Interviewer: What is the target, and where does the binder sit?

Designer: It is a VRR-NUC domain-containing protein from Pyramidobacter. An antibody Fv is modelled against a helix rich in aromatic and basic residues, along with a neighbouring strand, loops and another helix.

Interviewer: The target sequence is: MLEKDLEKYFNAAAERKGYMSLKFVSPAWRGVPDRIVFGAGRCYLVEFKNGLEGRLSKLQEFMFWRFKIRGFPVTVLRTKEEVDLFVDGLSSVRLSASGDRVDP

The starting Fv, numbered sequentially along each chain, is: VH: EVQLVESGGGLVQPGGSLRLSCATSGYTYEFYIFHWMRQAPGKGLEWVAGIEAEFGLKSHNQRFMDRFTISVDKSTSTAYMQMNSLRAEDTAVYYCARRDFGDDEDDQTDDFVWGQGTLVTVSS VL: DIQMTQSPSSLSASVGDRVTITCRASQDIYSSLNWYQQKPGKAPKLLIYYGSKLASGVPSRFSGSGSGTDYTLTISSLQPEDFATYYCQQDYFAPLTFGQGTKVEIK

Computed backbone of the complex, before any changes:
């Protein structure tokens, strides 16, 4: 499974729970994760890798430590199973037709 | 190859202070993280603190309630740990460990390098 | 804090035995797990990182597996130099936390 297919699968699952998944780009800072994800008043950082052969670059590992000590661990997802585990742990955010929030 | 030498351990009375040092020798990279771990006699390993060298961003195990403070001097590639208000339960061997983040092509050889440890004994 | 629970706390084995040590995290850690070996009077030595990747210079008889909350270190054929204490350690969340250790003794 290609990393982009895993990323698409993640985005669809997160969006069904009311989370906004954005591509994370930082021109001045190398090694930021693939996505920054918002919902239920929280922020999550996610990186996608292709199975056992995928690995973080050293600059990614260093940057991810910086995020971790700020309270924002970067979750590295390598399989559909890991994506499902992560997304199942998120609190649902759903808007009614009137725009009201609905508790998960 | 990178080597780490801890110093500054010794015997101290309860309520006292010590400053541990961890000096690096050998080739180093611009980006690295120091950690302090400890191991009380006959006990397991415990993480105390970590610091990245570029900006000095640090994290301390809340278990130690701000009594221990990690720092780094980039010019000498030396990490420190200031230990205050020491208690008998702080008696342990203190290890520094370092991870360098260098060339992407060789990331499998960048594992933690550990020093030999320095003994801190807190006793009346 | 993420609690790491190792099993067993000690074991006795003979040279040539297959040894299995398990480590359970109190929450999912997405393979952010290391294994260390420590001999008496020595600093710990990294064996396995990222759940399953062999550290440089570590013999291939060592392997790591697992996912989610459950991880395993396996020594396929125990050698005399493998009698030591083994620790798992998560680095998903700060503070970094270790298991209690597993002492592997000669039978």

Designer: Structures and effects on binding alike are computed from a model's assessment of the interface, not measured.

Interviewer: We begin with heavy-chain E to D at position 54, R to G at 99, F to I at 101 and G to Y at 102. What happens?

Designer: Heavy-chain E54 and R99 form salt bridges with target R66 and E61, F101 lies against target K58, E61 and F62, and G102 grazes that lysine. The variant ranks lower and cannot be placed reliably, so no single mutation takes the blame.

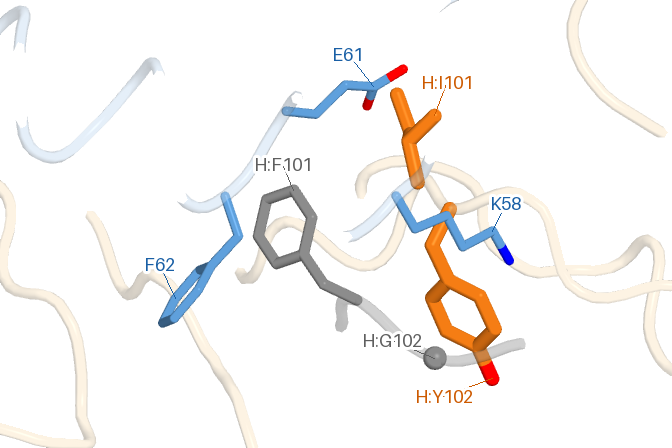
Heavy-chain F to I at 101 and G to Y at 102 are overlaid on the earlier pose, old side chains gray, new orange, and target K58, E61 and F62 blue. Dashes in these pictures mark polar contacts in a single prediction; the text goes by what most predictions agree on, which may be fewer bonds.

Interviewer: What about heavy-chain I to L at position 51 and light-chain L to V at 96?

Designer: The originals only brush target W65 and K68, respectively. The ranking hardly moves, so the starting design stays. Both replacements remain peripheral, which may explain the tolerance.

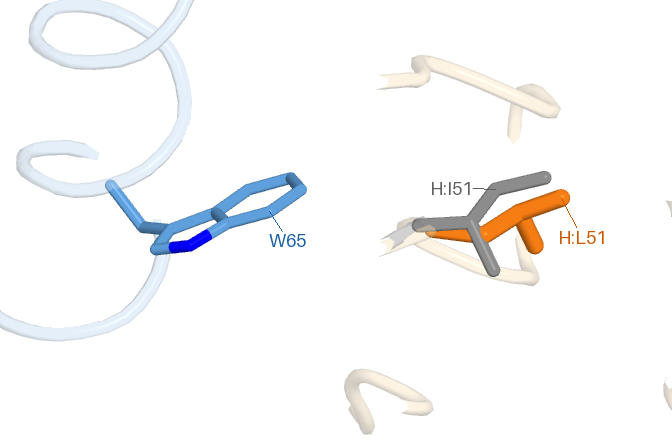
Heavy-chain I to L at 51 appears beside target W65.

Interviewer: Next come heavy-chain I to M at position 33 and F to L at 101, with light-chain S to D at 52 and D to Q at 91.

Designer: Both heavy-chain residues touch target F62; light-chain S52 skims target L52, and light-chain D91 hydrogen-bonds through its backbone to target K68. This trial is far inferior by the score, with no dependable pose. Disturbed packing around target F62 is one possible cause.

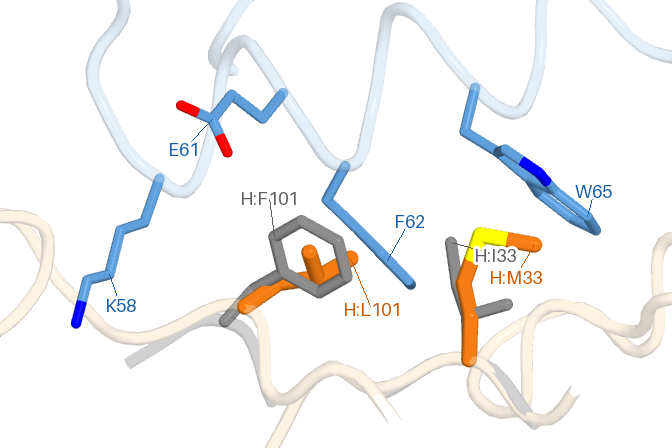
Heavy-chain F to L at 101 and I to M at 33 are overlaid on the earlier pose near target K58, E61, F62 and W65.

Interviewer: And heavy-chain L to F at position 57 and D to Q at 110, plus light-chain D to Y at 28?

Designer: Heavy-chain L57 meets target R66 and R70, heavy-chain D110 pairs with target K58, and light-chain D28 touches target L85. Predicted affinity is about unchanged, and nothing is kept. The rings preserve those contacts, while the lost salt bridge appears dispensable here.

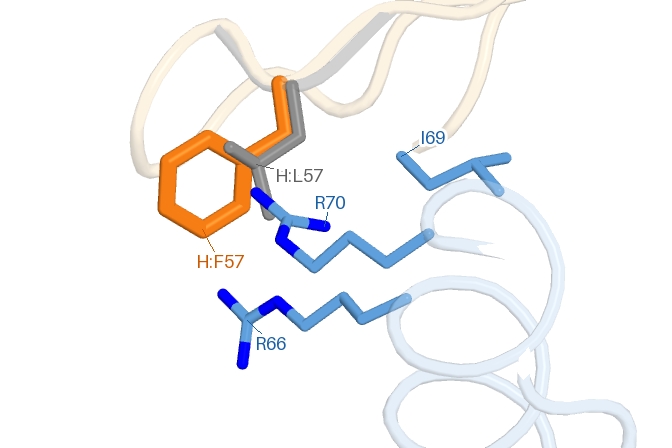
Heavy-chain L to F at 57 is shown with target R66, I69 and R70.

Interviewer: How do heavy-chain F to E at position 55 and G to S at 102 fare?

Designer: The phenylalanine rests on target W29 and R66; the glycine grazes target K58. The pair ranks higher and becomes the running best. Glutamate keeps both contacts and adds a salt bridge to target R66. Since the serine stays marginal, charge pairing is the likelier reason.

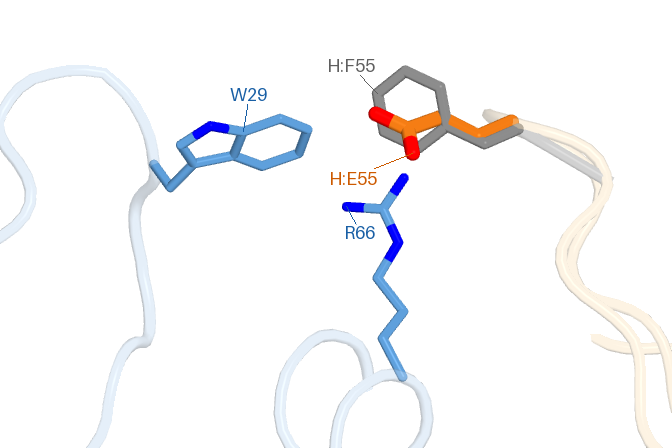
Heavy-chain F to E at 55 appears with target W29 and R66.

Interviewer: Now take heavy-chain S to R at position 59, F to I at 101 and S to M at 102, with light-chain Y to F at 30.

Designer: In order, the originals touch target I69, the patch around target F62, target K58 faintly, and target T75, L77, L85 and F86. The combination is expected to reduce affinity sharply. Its pose is uncertain, though arginine may be unwelcome beside so basic a helix.

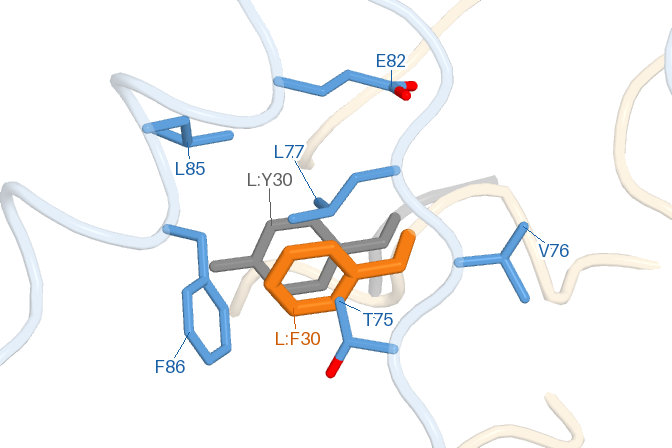
Light-chain Y to F at 30 is overlaid on the earlier pose near target T75, L77, L85 and F86.

Interviewer: What of heavy-chain E to D at position 52 and light-chain Y to I at 30?

Designer: The glutamate touches target F62 and W65 and pairs with R66; the tyrosine covers the patch around target F86. This ranks far lower, without a trustworthy pose. Perhaps aspartate lacks the reach, or isoleucine cannot replace a broad ring.

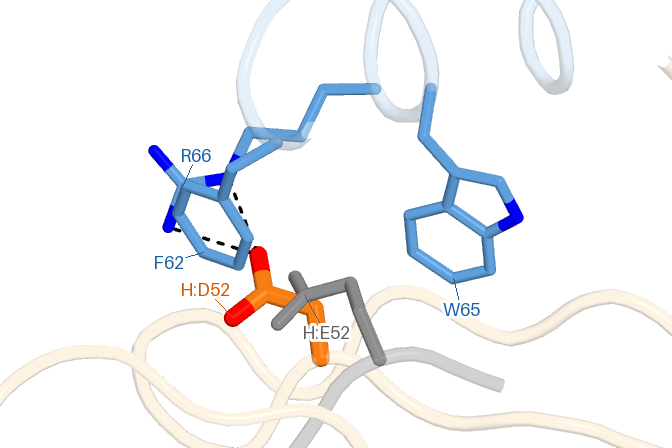
Heavy-chain E to D at 52 is drawn with target F62, W65 and R66.

Interviewer: And heavy-chain I to N at position 33 with K to I at 58?

Designer: Heavy-chain I33 nestles against target F62 and W65, while heavy-chain K58 scarcely reaches target I69. The variant is much inferior by the score, and its placement is unresolved. A polar amide probably suits those aromatic rings poorly, although its effect is not isolated.

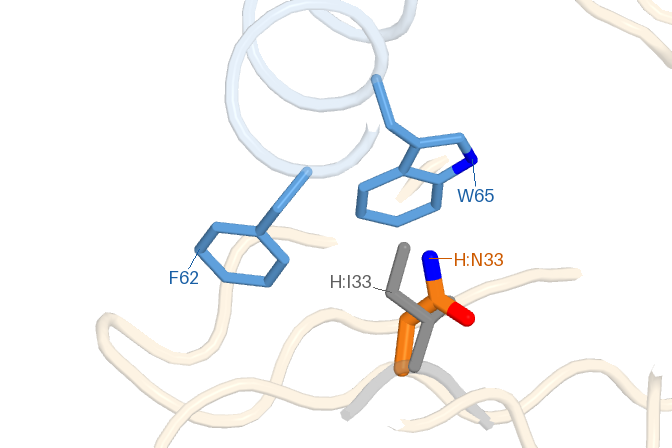
Heavy-chain I to N at 33 appears beside target F62 and W65.

Interviewer: What follows from heavy-chain L to A at position 57 and light-chain S to R at 31?

Designer: The leucine contacts target R66, and the serine hydrogen-bonds to target R78. These mutations are expected to enhance affinity, and both carry forward. Alanine makes only glancing contacts, but arginine reaches target L52 and forms a salt bridge with target E82, plausibly supplying the gain.

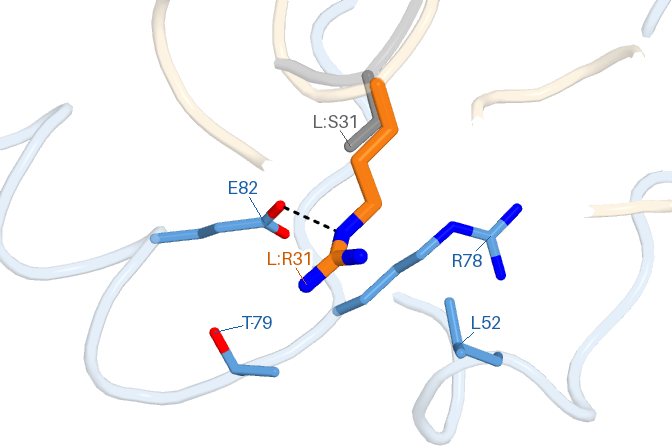
Light-chain S to R at 31 is shown with target L52, R78, T79 and E82.

Interviewer: Consider heavy-chain F to Y at position 31 and E to I at 54.

Designer: The phenylalanine lies on target L59 and F62; the glutamate touches target F62 and pairs with R66. The result is level with the running best, which stays. Tyrosine keeps the ring contacts, while isoleucine trades the salt bridge for contact with target W29, perhaps an even exchange.

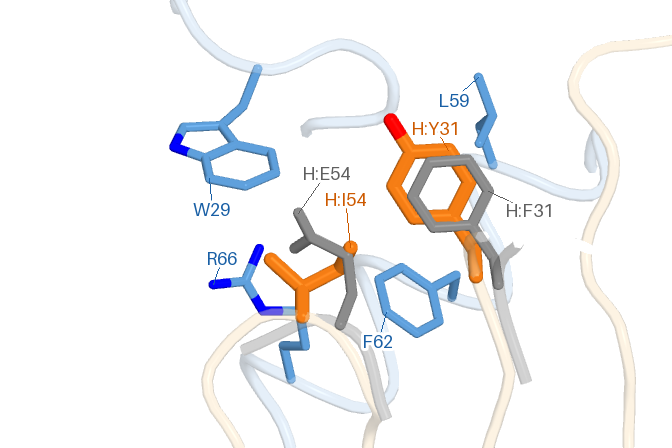
Heavy-chain E to I at 54 and F to Y at 31 appear with target W29, L59, F62 and R66.

Interviewer: Suppose those same two mutations come with heavy-chain R to H at position 99?

Designer: That arginine forms a salt bridge with target E61. The trio ranks far higher and becomes the running best. Histidine only skims target E61 and W65, but heavy-chain F101 gains target W65, and heavy-chain E52 switches its salt bridge from target R66 to R70. Comparison with the previous trial credits histidine in this background. Removing a long, positive side chain may let its neighbours settle better.

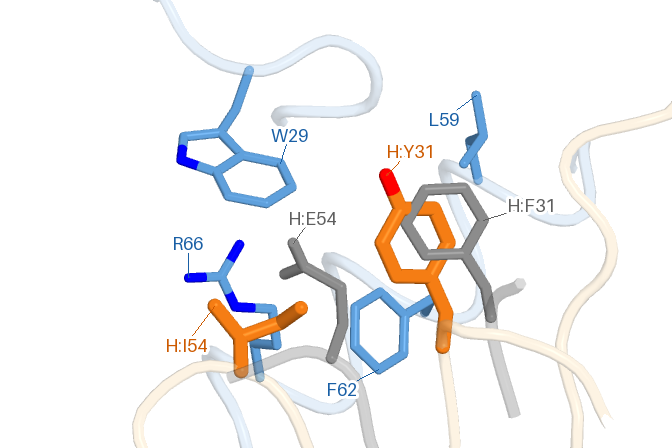
Target W29, L59, F62 and R66 are drawn around heavy-chain E to I at 54 and F to Y at 31.

Interviewer: Next is heavy-chain Y to P at position 32, with light-chain Y to Q at 30, D to Y at 91 and Y to R at 92.

Designer: In order, the originals touch target F62 faintly; target T75, L77 and F86; target W65 and K68; and target T75. A large drop in affinity is predicted. The pose shifts, and light-chain Q30 loses target L77 and F86. New hydrogen bonds to the target backbone apparently cannot compensate, and proline may also distort its loop.

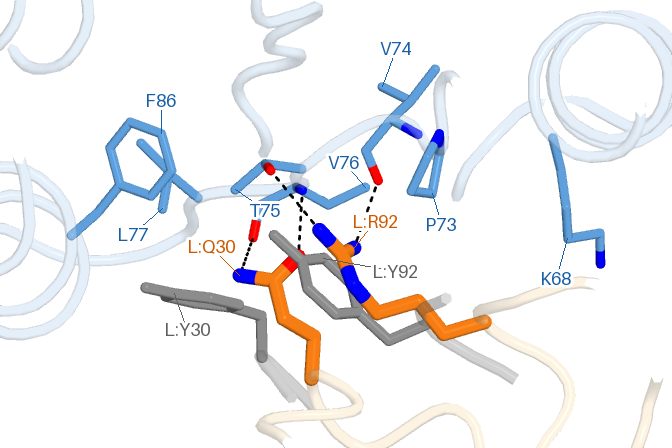
Light-chain Y to Q at 30 and Y to R at 92 appear with target K68, P73 through L77, and F86.

Interviewer: How about heavy-chain Q to L at position 108, with light-chain K to R at 53, F to M at 93 and A to V at 94?

Designer: The glutamine grazes target R55, the lysine hydrogen-bonds to target L52's backbone, the phenylalanine rests on target P73, and the alanine has no consistent partner. The set is superior by the score and is kept. Light-chain R53 adds contact with target R55 despite their like charges, light-chain M93 retains target P73, and light-chain V94 reaches target K68. The leucine makes no lasting contact, so added light-chain packing may explain the gain.

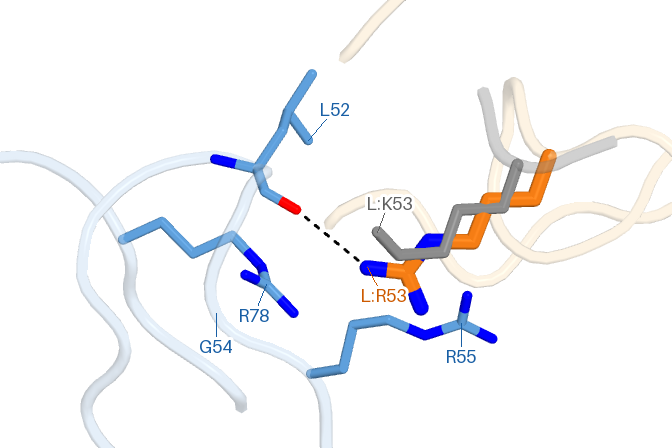
Light-chain K to R at 53 is shown with target L52, G54, R55 and R78.

Interviewer: And heavy-chain G to P at position 50 with F to V at 101?

Designer: The glycine brushes target I69, and the ring spans target E61, F62 and W65. This pair ranks lower. Proline presses against target I69, while valine touches target K58 and F62 but misses E61 and W65. Lost ring coverage is a likely cause, though proline could contribute.

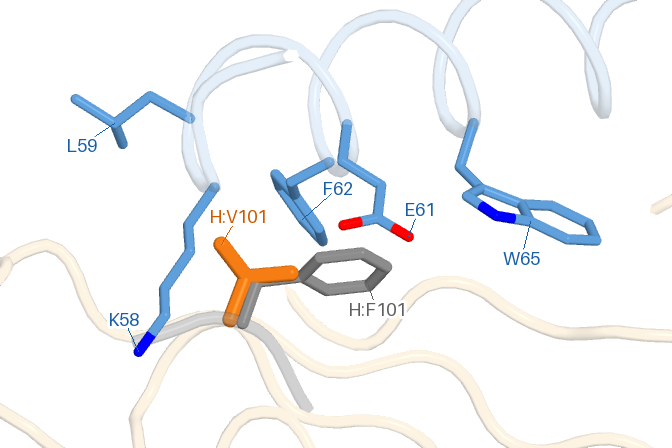
Heavy-chain F to V at 101 appears with target K58, L59, E61, F62 and W65.

Interviewer: What about heavy-chain D to E at position 103 and light-chain M to I at 93?

Designer: The aspartate hardly reaches target L59, and the methionine sits on target P73. Expected affinity stays similar, so neither mutation is adopted. Glutamate now rests on target L59 without evident benefit, and isoleucine seems an adequate partner for the proline.

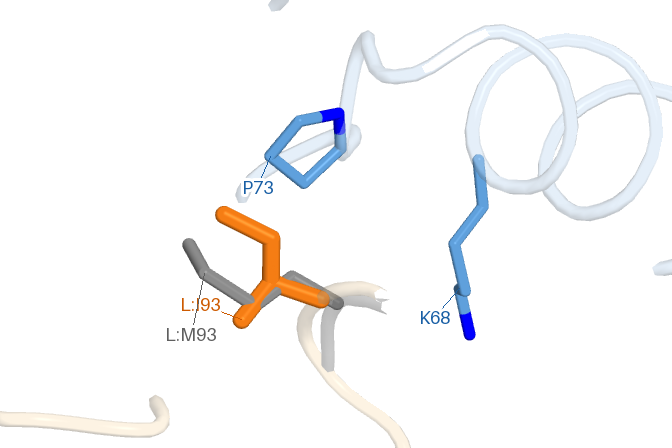
Light-chain M to I at 93 is drawn beside target K68 and P73.

Interviewer: And heavy-chain D to E at position 103 with light-chain R to Y at 31 and M to T at 93?

Designer: The aspartate and methionine start as before; the arginine pairs with target E82 but lies near positive target R78. Again the ranking holds, as does the running best. Tyrosine touches target L52 and R78 and hydrogen-bonds to E82, possibly offsetting the lost salt bridge. Threonine keeps target P73, and the new glutamate is marginal.

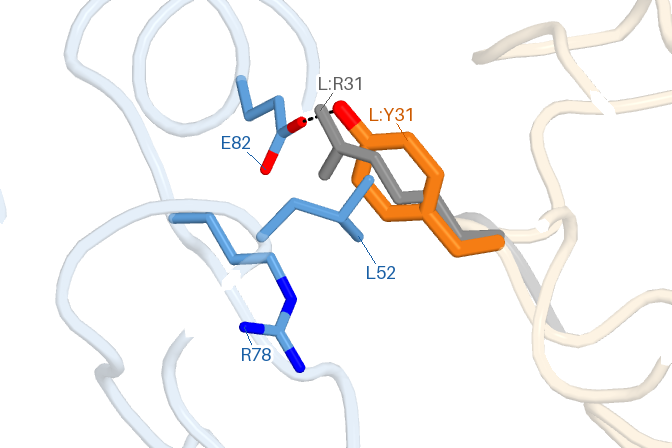
Light-chain R to Y at 31 appears with target L52, R78 and E82.

Interviewer: What happens with heavy-chain I to H at position 54 and light-chain D to S at 28?

Designer: The isoleucine meets target W29, F62 and R66, and the aspartate meets target L85. The variant is comparable by the score and is not kept. Both replacements retain those partners, suggesting tolerant positions.

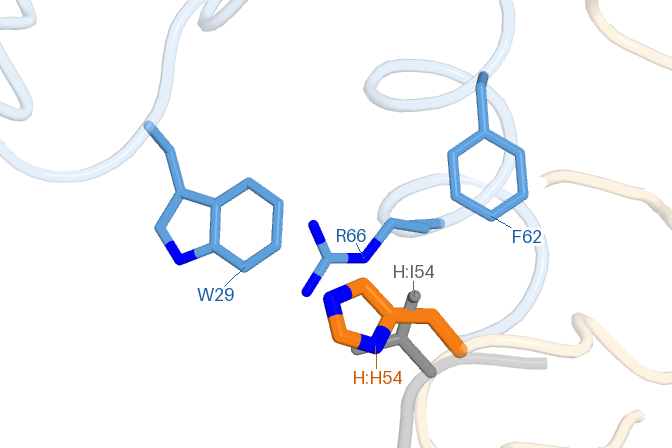
Heavy-chain I to H at 54 is shown with target W29, F62 and R66.

Interviewer: Which design is best overall?

Designer: The one carrying heavy-chain Y31, I54, E55, A57, H99, S102 and L108, with light-chain R31, R53, M93 and V94. It ranks far above the start, with a confidently predicted interface.

Its sequence is: VH: EVQLVESGGGLVQPGGSLRLSCATSGYTYEYYIFHWMRQAPGKGLEWVAGIEAIEGAKSHNQRFMDRFTISVDKSTSTAYMQMNSLRAEDTAVYYCARHDFSDDEDDLTDDFVWGQGTLVTVSS VL: DIQMTQSPSSLSASVGDRVTITCRASQDIYRSLNWYQQKPGKAPKLLIYYGSRLASGVPSRFSGSGSGTDYTLTISSLQPEDFATYYCQQDYMVPLTFGQGTKVEIK

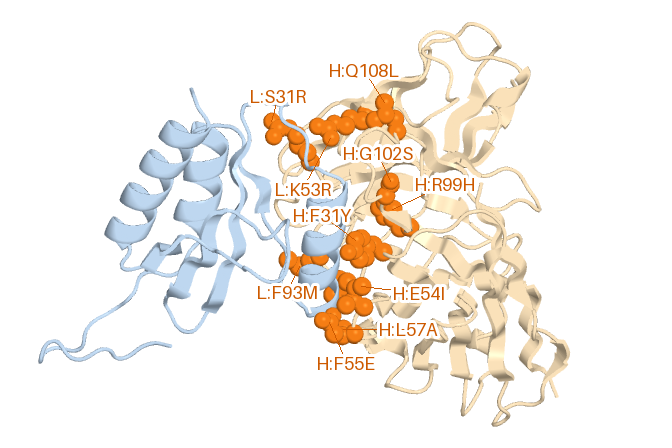
The whole final complex shows the target pale blue, the binder pale orange, and side chains that differ from the start as orange spheres.

Interviewer: So what does this target want from a binder?

Designer: The predictions favor hydrophobic cover for target F62 and W65 from heavy-chain I33 and an aromatic F101, with heavy-chain glutamates at 52 and 55 facing target R66 and R70. At heavy-chain 99, they prefer histidine to arginine in the background tested, despite the lost salt bridge.

They also favor light-chain Y30 over target T75, L77 and F86, light-chain Y92 beside target T75, and a light-chain residue at 31 that can bond to target E82. Heavy-chain 54 and light-chain 28 and 93 accept varied side chains.

They argue against shortening heavy-chain E52 or replacing heavy-chain I33, heavy-chain F101 or light-chain Y30. Every trial doing so ranks lower, though always with other mutations present, so each individual requirement remains an inference.